# A nanobody against a plasmid stabilization protein

The target is a plasmid stabilization system protein from the Rhizobium/Agrobacterium group. The site considered here spans a helical surface and a neighbouring strand.

Target sequence: MTKARIYSLSSRAIRDLIDLYKFLEDKNPVAGEQLVSAIERKIRDTARLGLTGVSRDWISSGLRAVNHKNRCIYFRVKENELRILRIVHGHQHIGAEDVEEEN

Starting nanobody sequence: EVQLVESGGGLVQPGGSLTLSCAASGFTFSINWMAWYRQAPGKKRELVAGISGDGLTFYMDSVKGRFTISRDNAKNSVYLQMNSLRAEDTAVYYCARGRSLISVLRGANVSWGQGTLVTVSS

All structures and binding effects described here were inferred by computation, not observed in experiments. Each round edited the working design, meaning the best so far. Numbering is sequential along each chain, not by an antibody scheme, and residues belong to the binder unless marked as the target's.

## CDR2 and the target's arginines

Round 1 combined p.Asp54Glu + p.Asn109Asp. Asp54, in the CDR2 loop, had formed salt bridges with target Arg44 and Arg48, while Asn109 in CDR3 had no stable partner. The variant came out far behind in the prediction. It could not be placed reliably on the target, so contacts offered no explanation.

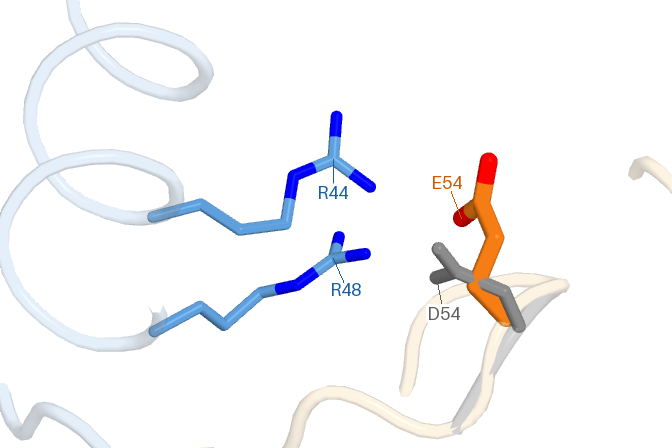
The p.Asp54Glu edit, overlaid on the earlier pose, with the old side chain gray, the new one orange and target Arg44 and Arg48 blue. Dashes in these pictures mark polar contacts in a single prediction; the text counts only contacts that most of the models share.

Round 2 tried p.Asp54Gln + p.Leu56Arg, replacing the same aspartate and a CDR2 leucine that lay against target Tyr7 and Arg44. Predicted affinity was essentially unchanged, and the edits were dropped. In a different pose, Gln54 grazed target Tyr7 and Ser8, while Arg56 met target Ile14 and paired with target Glu102, close to the like-charged target Arg83. Gains and losses may have cancelled.

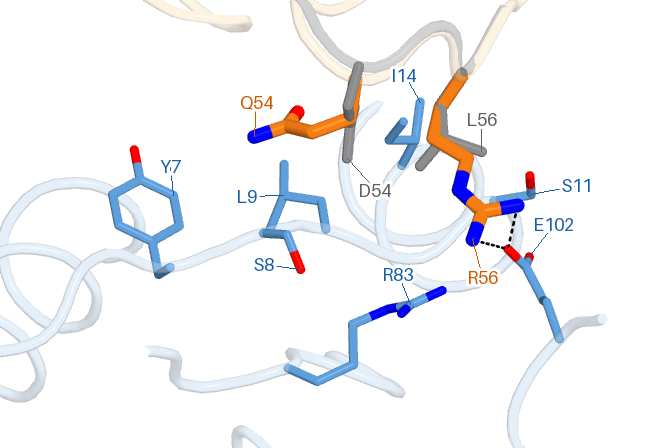
The p.Asp54Gln + p.Leu56Arg edits near target Tyr7, Arg83 and Glu102, with the old binder overlaid on the new pose.

Round 3 introduced p.Leu56Arg + p.Tyr59Asn + p.Leu105Val. Leu56 had touched target Tyr7 and Arg44, Tyr59 had brushed target Leu9, and Leu105 in CDR3 had covered target Ile14 and Leu17. This set was expected to reduce affinity greatly. No dependable pose emerged; lost nonpolar surface was a plausible cause, though no single edit could be blamed.

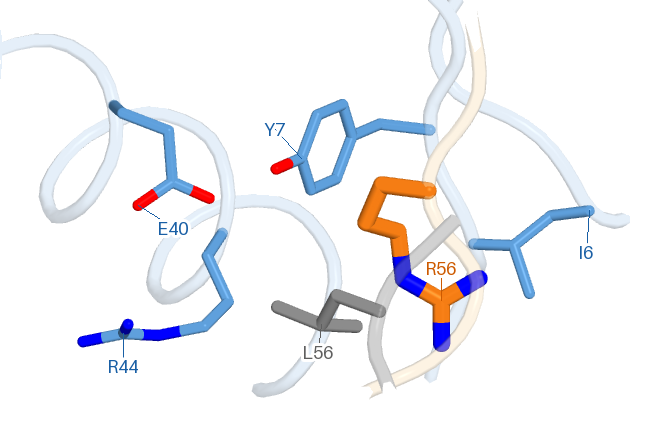
The p.Leu56Arg edit beside target Tyr7 and Arg44.

## CDR3 and the helical surface

Round 4 made p.Leu105Thr alone, changing the residue over target Ile14 and Leu17. The prediction put it far behind, leaving the starting sequence as the working design. Again the placement was uncertain. Threonine is shorter, more polar and branched near the backbone, so it probably could not cover this hydrophobic patch as leucine had.

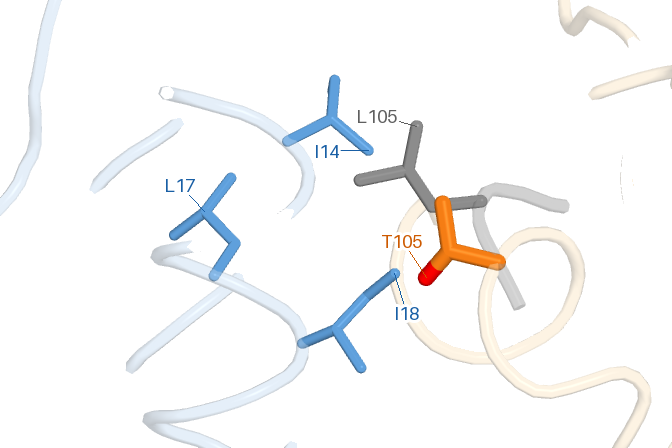
The p.Leu105Thr edit with target Ile14, Leu17 and Ile18.

Round 5 paired p.Phe58Met + p.Leu101Phe. Phe58 in CDR2 had lacked a consistent contact, and Leu101 in CDR3 had rested on target Glu40. The modelled interface improved, and both edits were kept. Phe101 now also reached target Leu9, Leu17 and Val36, whereas Met58 only skimmed target Leu9. The ring's broader hydrophobic contact may have helped in this pose, but the edits were not tested separately.

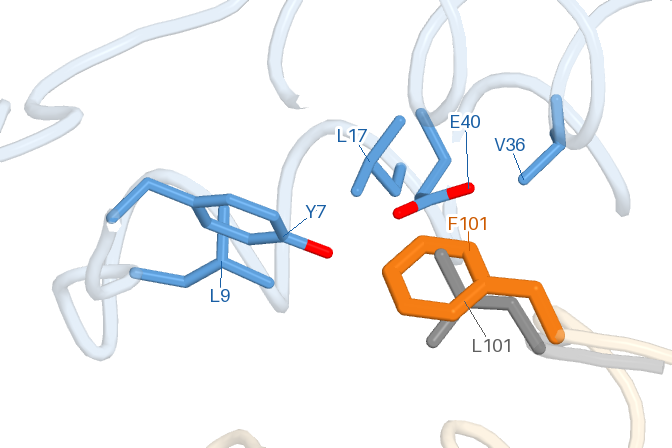
The p.Leu101Phe edit among target Leu9, Leu17, Val36 and Glu40.

Round 6 applied p.Ser52Asn + p.Arg106Leu. Ser52 in CDR2 had lightly touched target Arg44; Arg106 in CDR3 had lain along target Ile18 and Tyr21 and paired with target Glu25. The variant fell behind in the prediction. Asn52 stayed marginal and Leu106 preserved the packing, but the salt bridge vanished, as did the contact of Ser100 with target Glu33. Arginine probably suited this spot by supplying both a nonpolar stem and a charged tip.

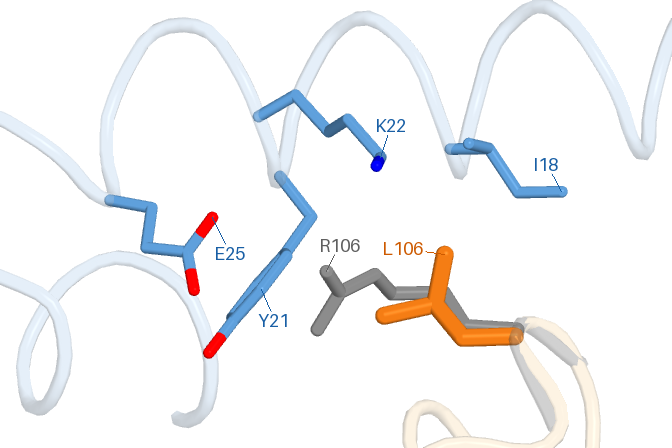
The p.Arg106Leu edit near target Ile18, Tyr21 and Glu25.

In round 7, p.Asp54Phe + p.Leu105Val replaced the partner of target Arg44 and Arg48 and the leucine on target Ile14 and Leu17. Expected affinity dropped sharply. Without a trustworthy pose, the lost negative charge and the shorter hydrophobic side chain both remained possible causes.

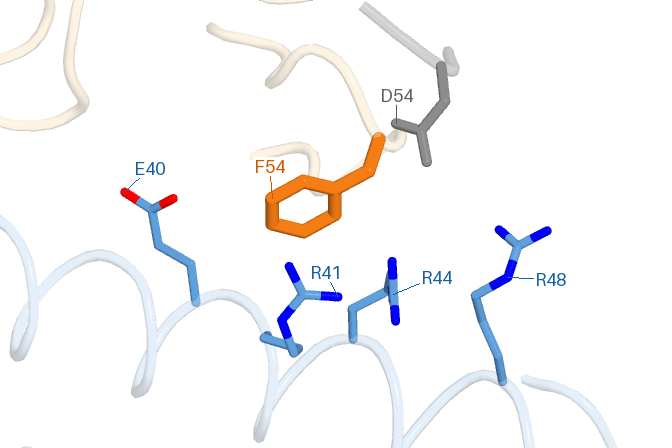
The p.Asp54Phe edit beside target Arg44 and Arg48.

## The strand edge and its surroundings

Round 8 tested p.Leu56Ala, trimming the side chain that contacted target Tyr7 and Arg44. It came out ahead in the prediction and joined the working design. The pose shifted: Ala56 still touched target Tyr7, Met58 settled against target Leu9, and Thr57 formed backbone-to-backbone hydrogen bonds with target Tyr7 and Leu9. Salt bridges from Asp54 to target Arg44 and from Asp61 to target Arg83 were lost, but Asp61 also escaped the like-charged target Glu101. The smaller residue probably let CDR2 approach closely enough to pair with the target's strand.

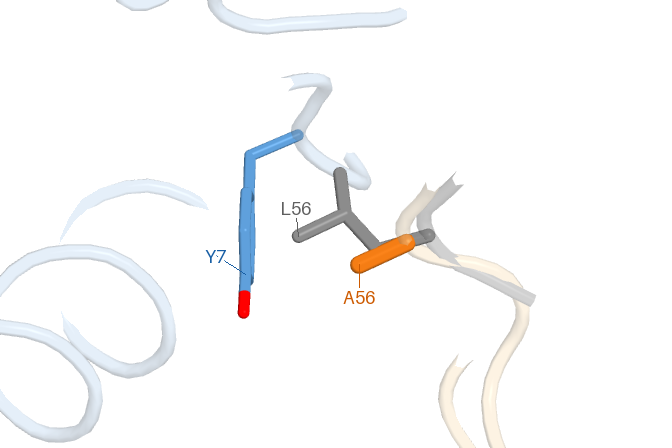
The p.Leu56Ala edit at target Tyr7, with the old binder overlaid on the new pose.

Round 9 brought p.Thr57Ala + p.Phe101Lys + p.Leu105Ile. Thr57 had made those backbone bonds, Phe101 had contacted target Leu9, Leu17, Val36 and Glu40, and Leu105 had sat on target Leu17 and Ile18. The combination was expected to reduce affinity severely. It yielded no reliable pose. Burying lysine's charge among hydrophobic residues may have been costly, although the other edits could have contributed.

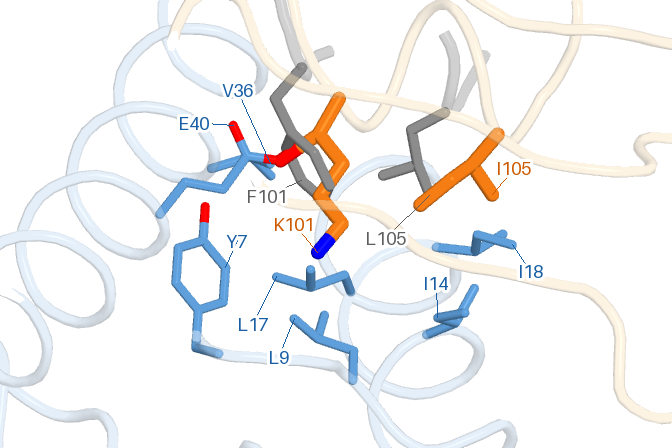
The p.Phe101Lys + p.Leu105Ile edits among target Leu9, Leu17, Ile18 and Val36.

Round 10 made p.Ile31Thr + p.Asp54Glu. Ile31 in CDR1 had no lasting contact, and Asp54 had paired with target Arg48. The pair was expected to enhance affinity and was carried forward. Thr31 also lacked a partner and Glu54 kept the salt bridge, so contacts did not explain the gain. Glutamate's length may have suited the shifted pose; round 1 had tried it in another background with another companion edit.

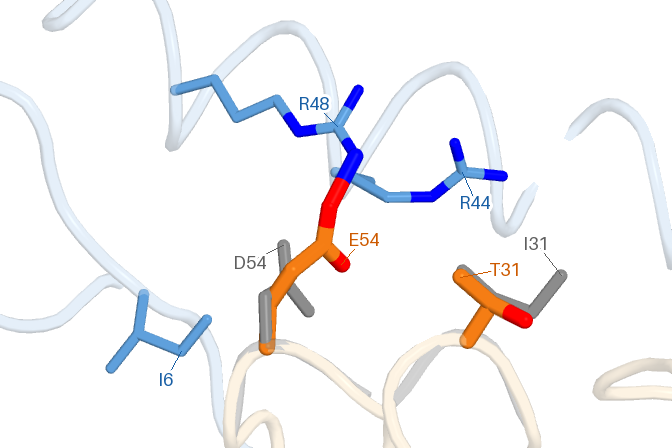
The p.Ile31Thr + p.Asp54Glu edits with target Ile6, Arg44 and Arg48.

Round 11 tried p.Ala56Val + p.Thr57Ser + p.Arg106Tyr. Ala56 had touched target Ile6 and Tyr7, Thr57 had bonded to the strand, and Arg106 had engaged target Tyr21 and Glu33. The modelled interface deteriorated greatly. Tyr106 spread over target Ile18, Tyr21, Lys22 and Glu25, and Glu54 gained a salt bridge to target Arg44, but Ser57 left the strand and Met58 lost target Leu9. The added contacts apparently could not make up for the broken backbone pairing.

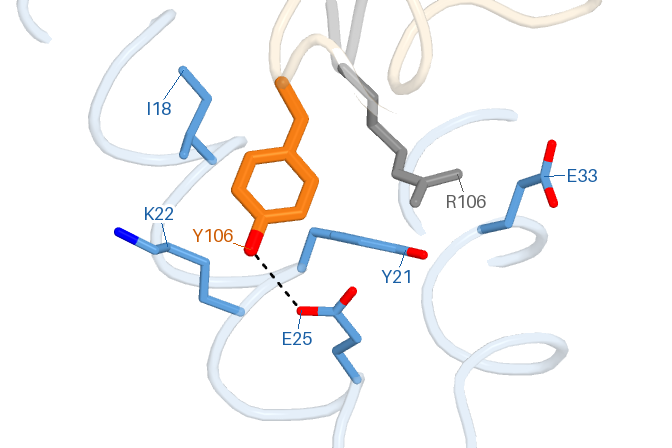
The p.Arg106Tyr edit near target Tyr21, Glu25 and Glu33.

## CDR3 and the target's acidic residues

Round 12 combined p.Met58Phe + p.Ser100Arg. Met58 had lain against target Leu9 and Ile14, while Ser100 in CDR3 had no persistent partner. The variant landed far behind in the prediction. The binder moved, with Phe58 on target Ile14 and Ile18 and Arg100 near the like-charged target Arg44. Glu54 lost target Arg48, and Ala56 and Thr57 lost target Tyr7. The larger side chains may not have fitted the previous pose alongside Phe101.

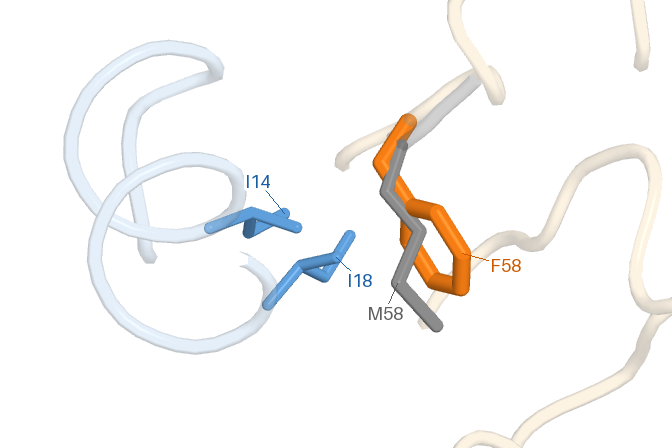
The p.Met58Phe edit by target Ile14 and Ile18, with the old binder overlaid on the new pose.

Round 13 introduced p.Ser103Asp at a CDR3 position with no regular target contact. It came out about level in the prediction and was not kept. Asp103 found no partner either, which probably explained why its charge mattered little.

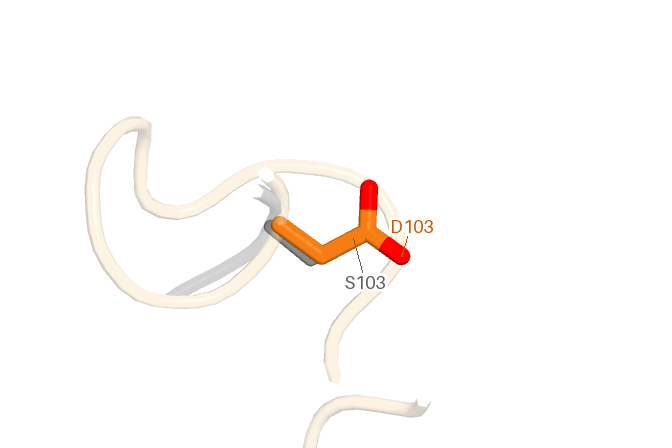
The p.Ser103Asp edit, with no target residue near enough to draw.

Round 14 applied p.Met58Phe + p.Ser100Arg + p.Phe101Leu. Met58 had covered target Leu9 and Ile14, Ser100 had been free, and Phe101 had touched target Leu9, Leu17, Val36 and Glu40. The modelled interface improved, and all three edits entered the working design. Phe58 retained methionine's partners, Arg100 formed a salt bridge with target Glu33, and Leu101 rested on target Glu40. Trp33, Glu54 and Ile102 gained packing against target Glu40, Arg44 and Tyr21, respectively.

Only position 101 distinguished this variant from that of round 12, so leucine made the difference in this background. It probably left room for Phe58 and Arg100 to settle, whereas Phe101 had been accommodated alongside Met58 and Ser100.

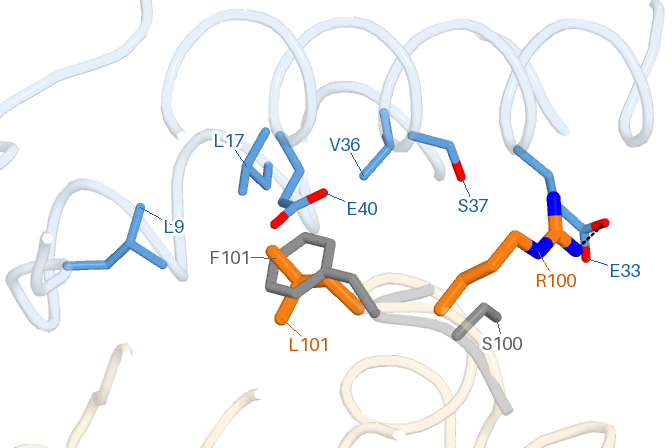
The p.Ser100Arg + p.Phe101Leu edits near target Glu33, Val36 and Glu40.

Round 15 tested p.Glu54Val + p.Arg106Ile. Glu54 had leaned on target Arg44 and paired with target Arg48; Arg106 had done likewise with target Tyr21 and Glu33. The edits were expected to reduce affinity. Val54 merely brushed target Ile6, which Ala56 no longer reached, and Ile106 kept only target Tyr21. Losing the salt bridges was the likely cost, though each edit's share was unknown.

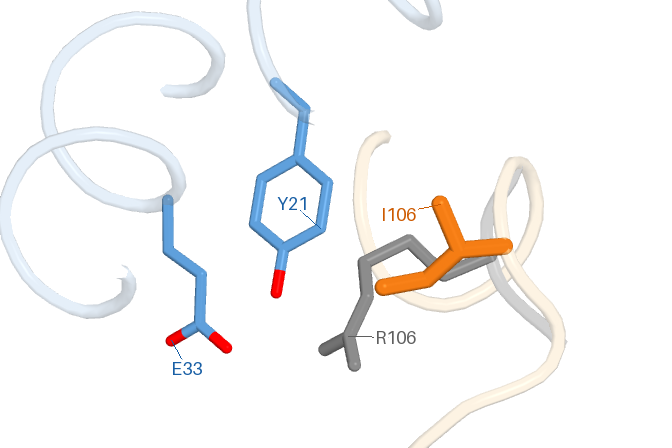
The p.Arg106Ile edit beside target Tyr21 and Glu33.

## Between strand and helices

In round 16, p.Phe58Tyr added a hydroxyl to the ring lying on target Leu9 and Ile14. The variant came out behind in the prediction. Tyr58 kept those neighbours, but Glu54 lost its packing against target Arg44, Lys64 approached the like-charged target Arg83, and Arg106 switched from target Glu33 to target Glu25. The hydroxyl may have been awkward to accommodate on this nonpolar surface.

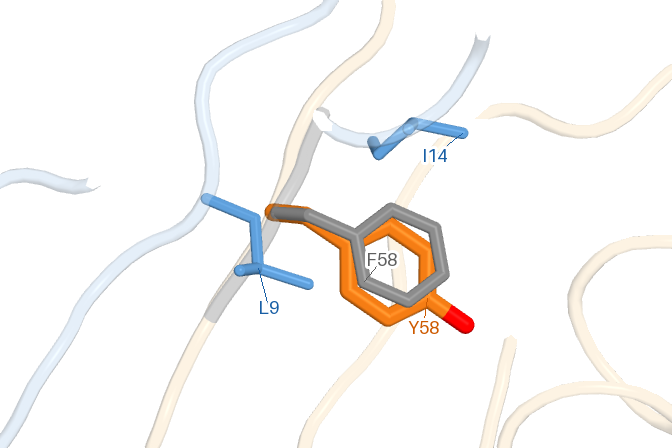
The p.Phe58Tyr edit with target Leu9 and Ile14.

Round 17 made p.Thr57Pro + p.Phe58Met. Thr57 had bonded to the backbone of target Tyr7 and Leu9, and Phe58 had covered target Leu9 and Ile14. The modelled interface deteriorated sharply. Met58 kept the same partners, but Pro57, now touching target Ser8, bonded only to target Leu9. Ala56 also lost target Ile6, and Leu105 lost target Ile14. Proline has no backbone NH to donate, which probably disrupted the pairing, although it was not tested alone.

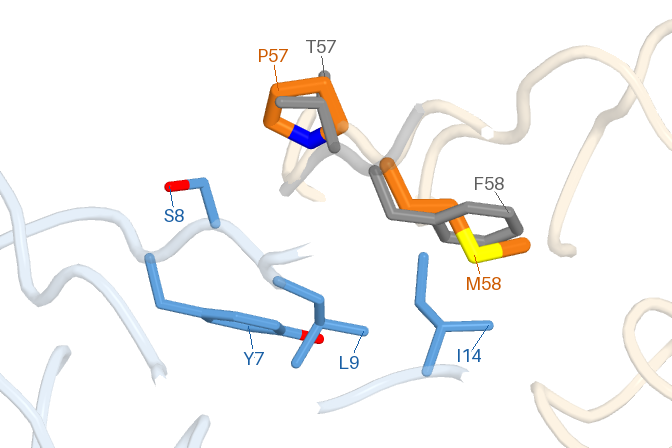
The p.Thr57Pro + p.Phe58Met edits along target Tyr7, Ser8, Leu9 and Ile14.

Round 18 tried p.Trp33Arg + p.Leu105Asp. Trp33 in CDR1 had rested against target Glu40, and Leu105 against target Ile14, Leu17 and Ile18. The prediction placed the variant far behind. No credible pose was found. A carboxylate on that hydrophobic patch was probably unfavorable, consistent with round 4, and losing the tryptophan may have added to the cost.

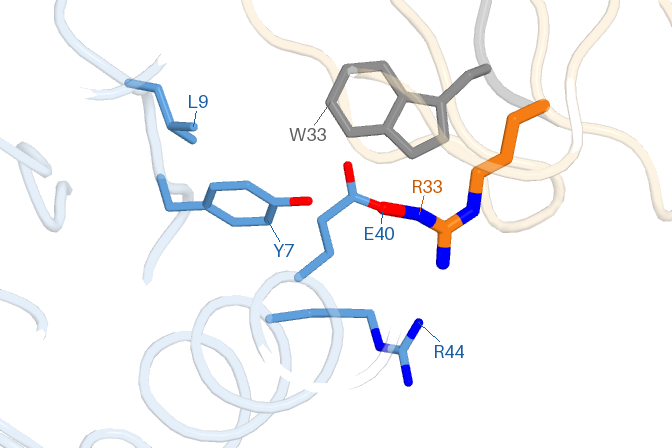
The p.Trp33Arg edit near target Glu40 and Arg44.

## The whole interface

The best design was the one from round 14, which came out far ahead of the start in the prediction and had a confidently modelled interface. Its net changes were p.Ile31Thr + p.Asp54Glu + p.Leu56Ala + p.Ser100Arg, since positions 58 and 101 had returned to their original residues.

Final sequence: EVQLVESGGGLVQPGGSLTLSCAASGFTFSTNWMAWYRQAPGKKRELVAGISGEGATFYMDSVKGRFTISRDNAKNSVYLQMNSLRAEDTAVYYCARGRRLISVLRGANVSWGQGTLVTVSS

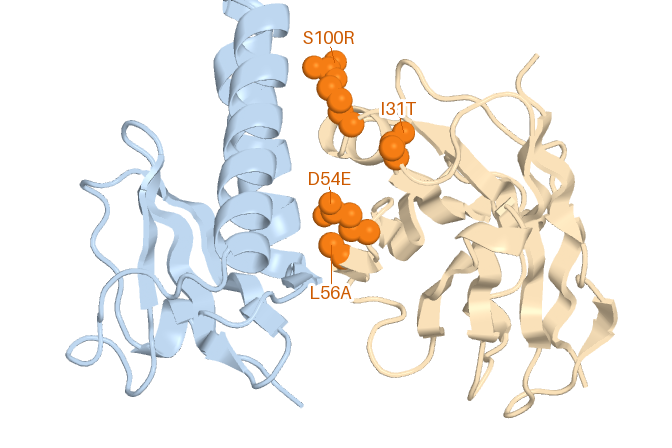
The final complex, with the target pale blue, the binder pale orange and side chains that differ from the start as orange spheres.

The predictions favor a binder whose backbone at position 57 pairs with target Tyr7 and Leu9, flanked by a small residue at 56 and a nonpolar one at 58. On the helices, they favor Leu105 over target Ile14, Leu17 and Ile18; Trp33, Met60 and Ile102 supply further packing. Size at 101 appears to depend on its neighbours, with leucine preferred alongside Phe58 and Arg100. Around this core, the models favor complementary charges: an acid at 54 for target Arg48, and arginines at 100 and 106 for target Glu33.

The predictions argue against threonine at 105 and tyrosine at 58. On the less direct evidence of combined edits, they also discourage other replacements of Leu105, proline at 57, lysine at 101, and trading the charges at 54 and 106 for hydrophobic side chains.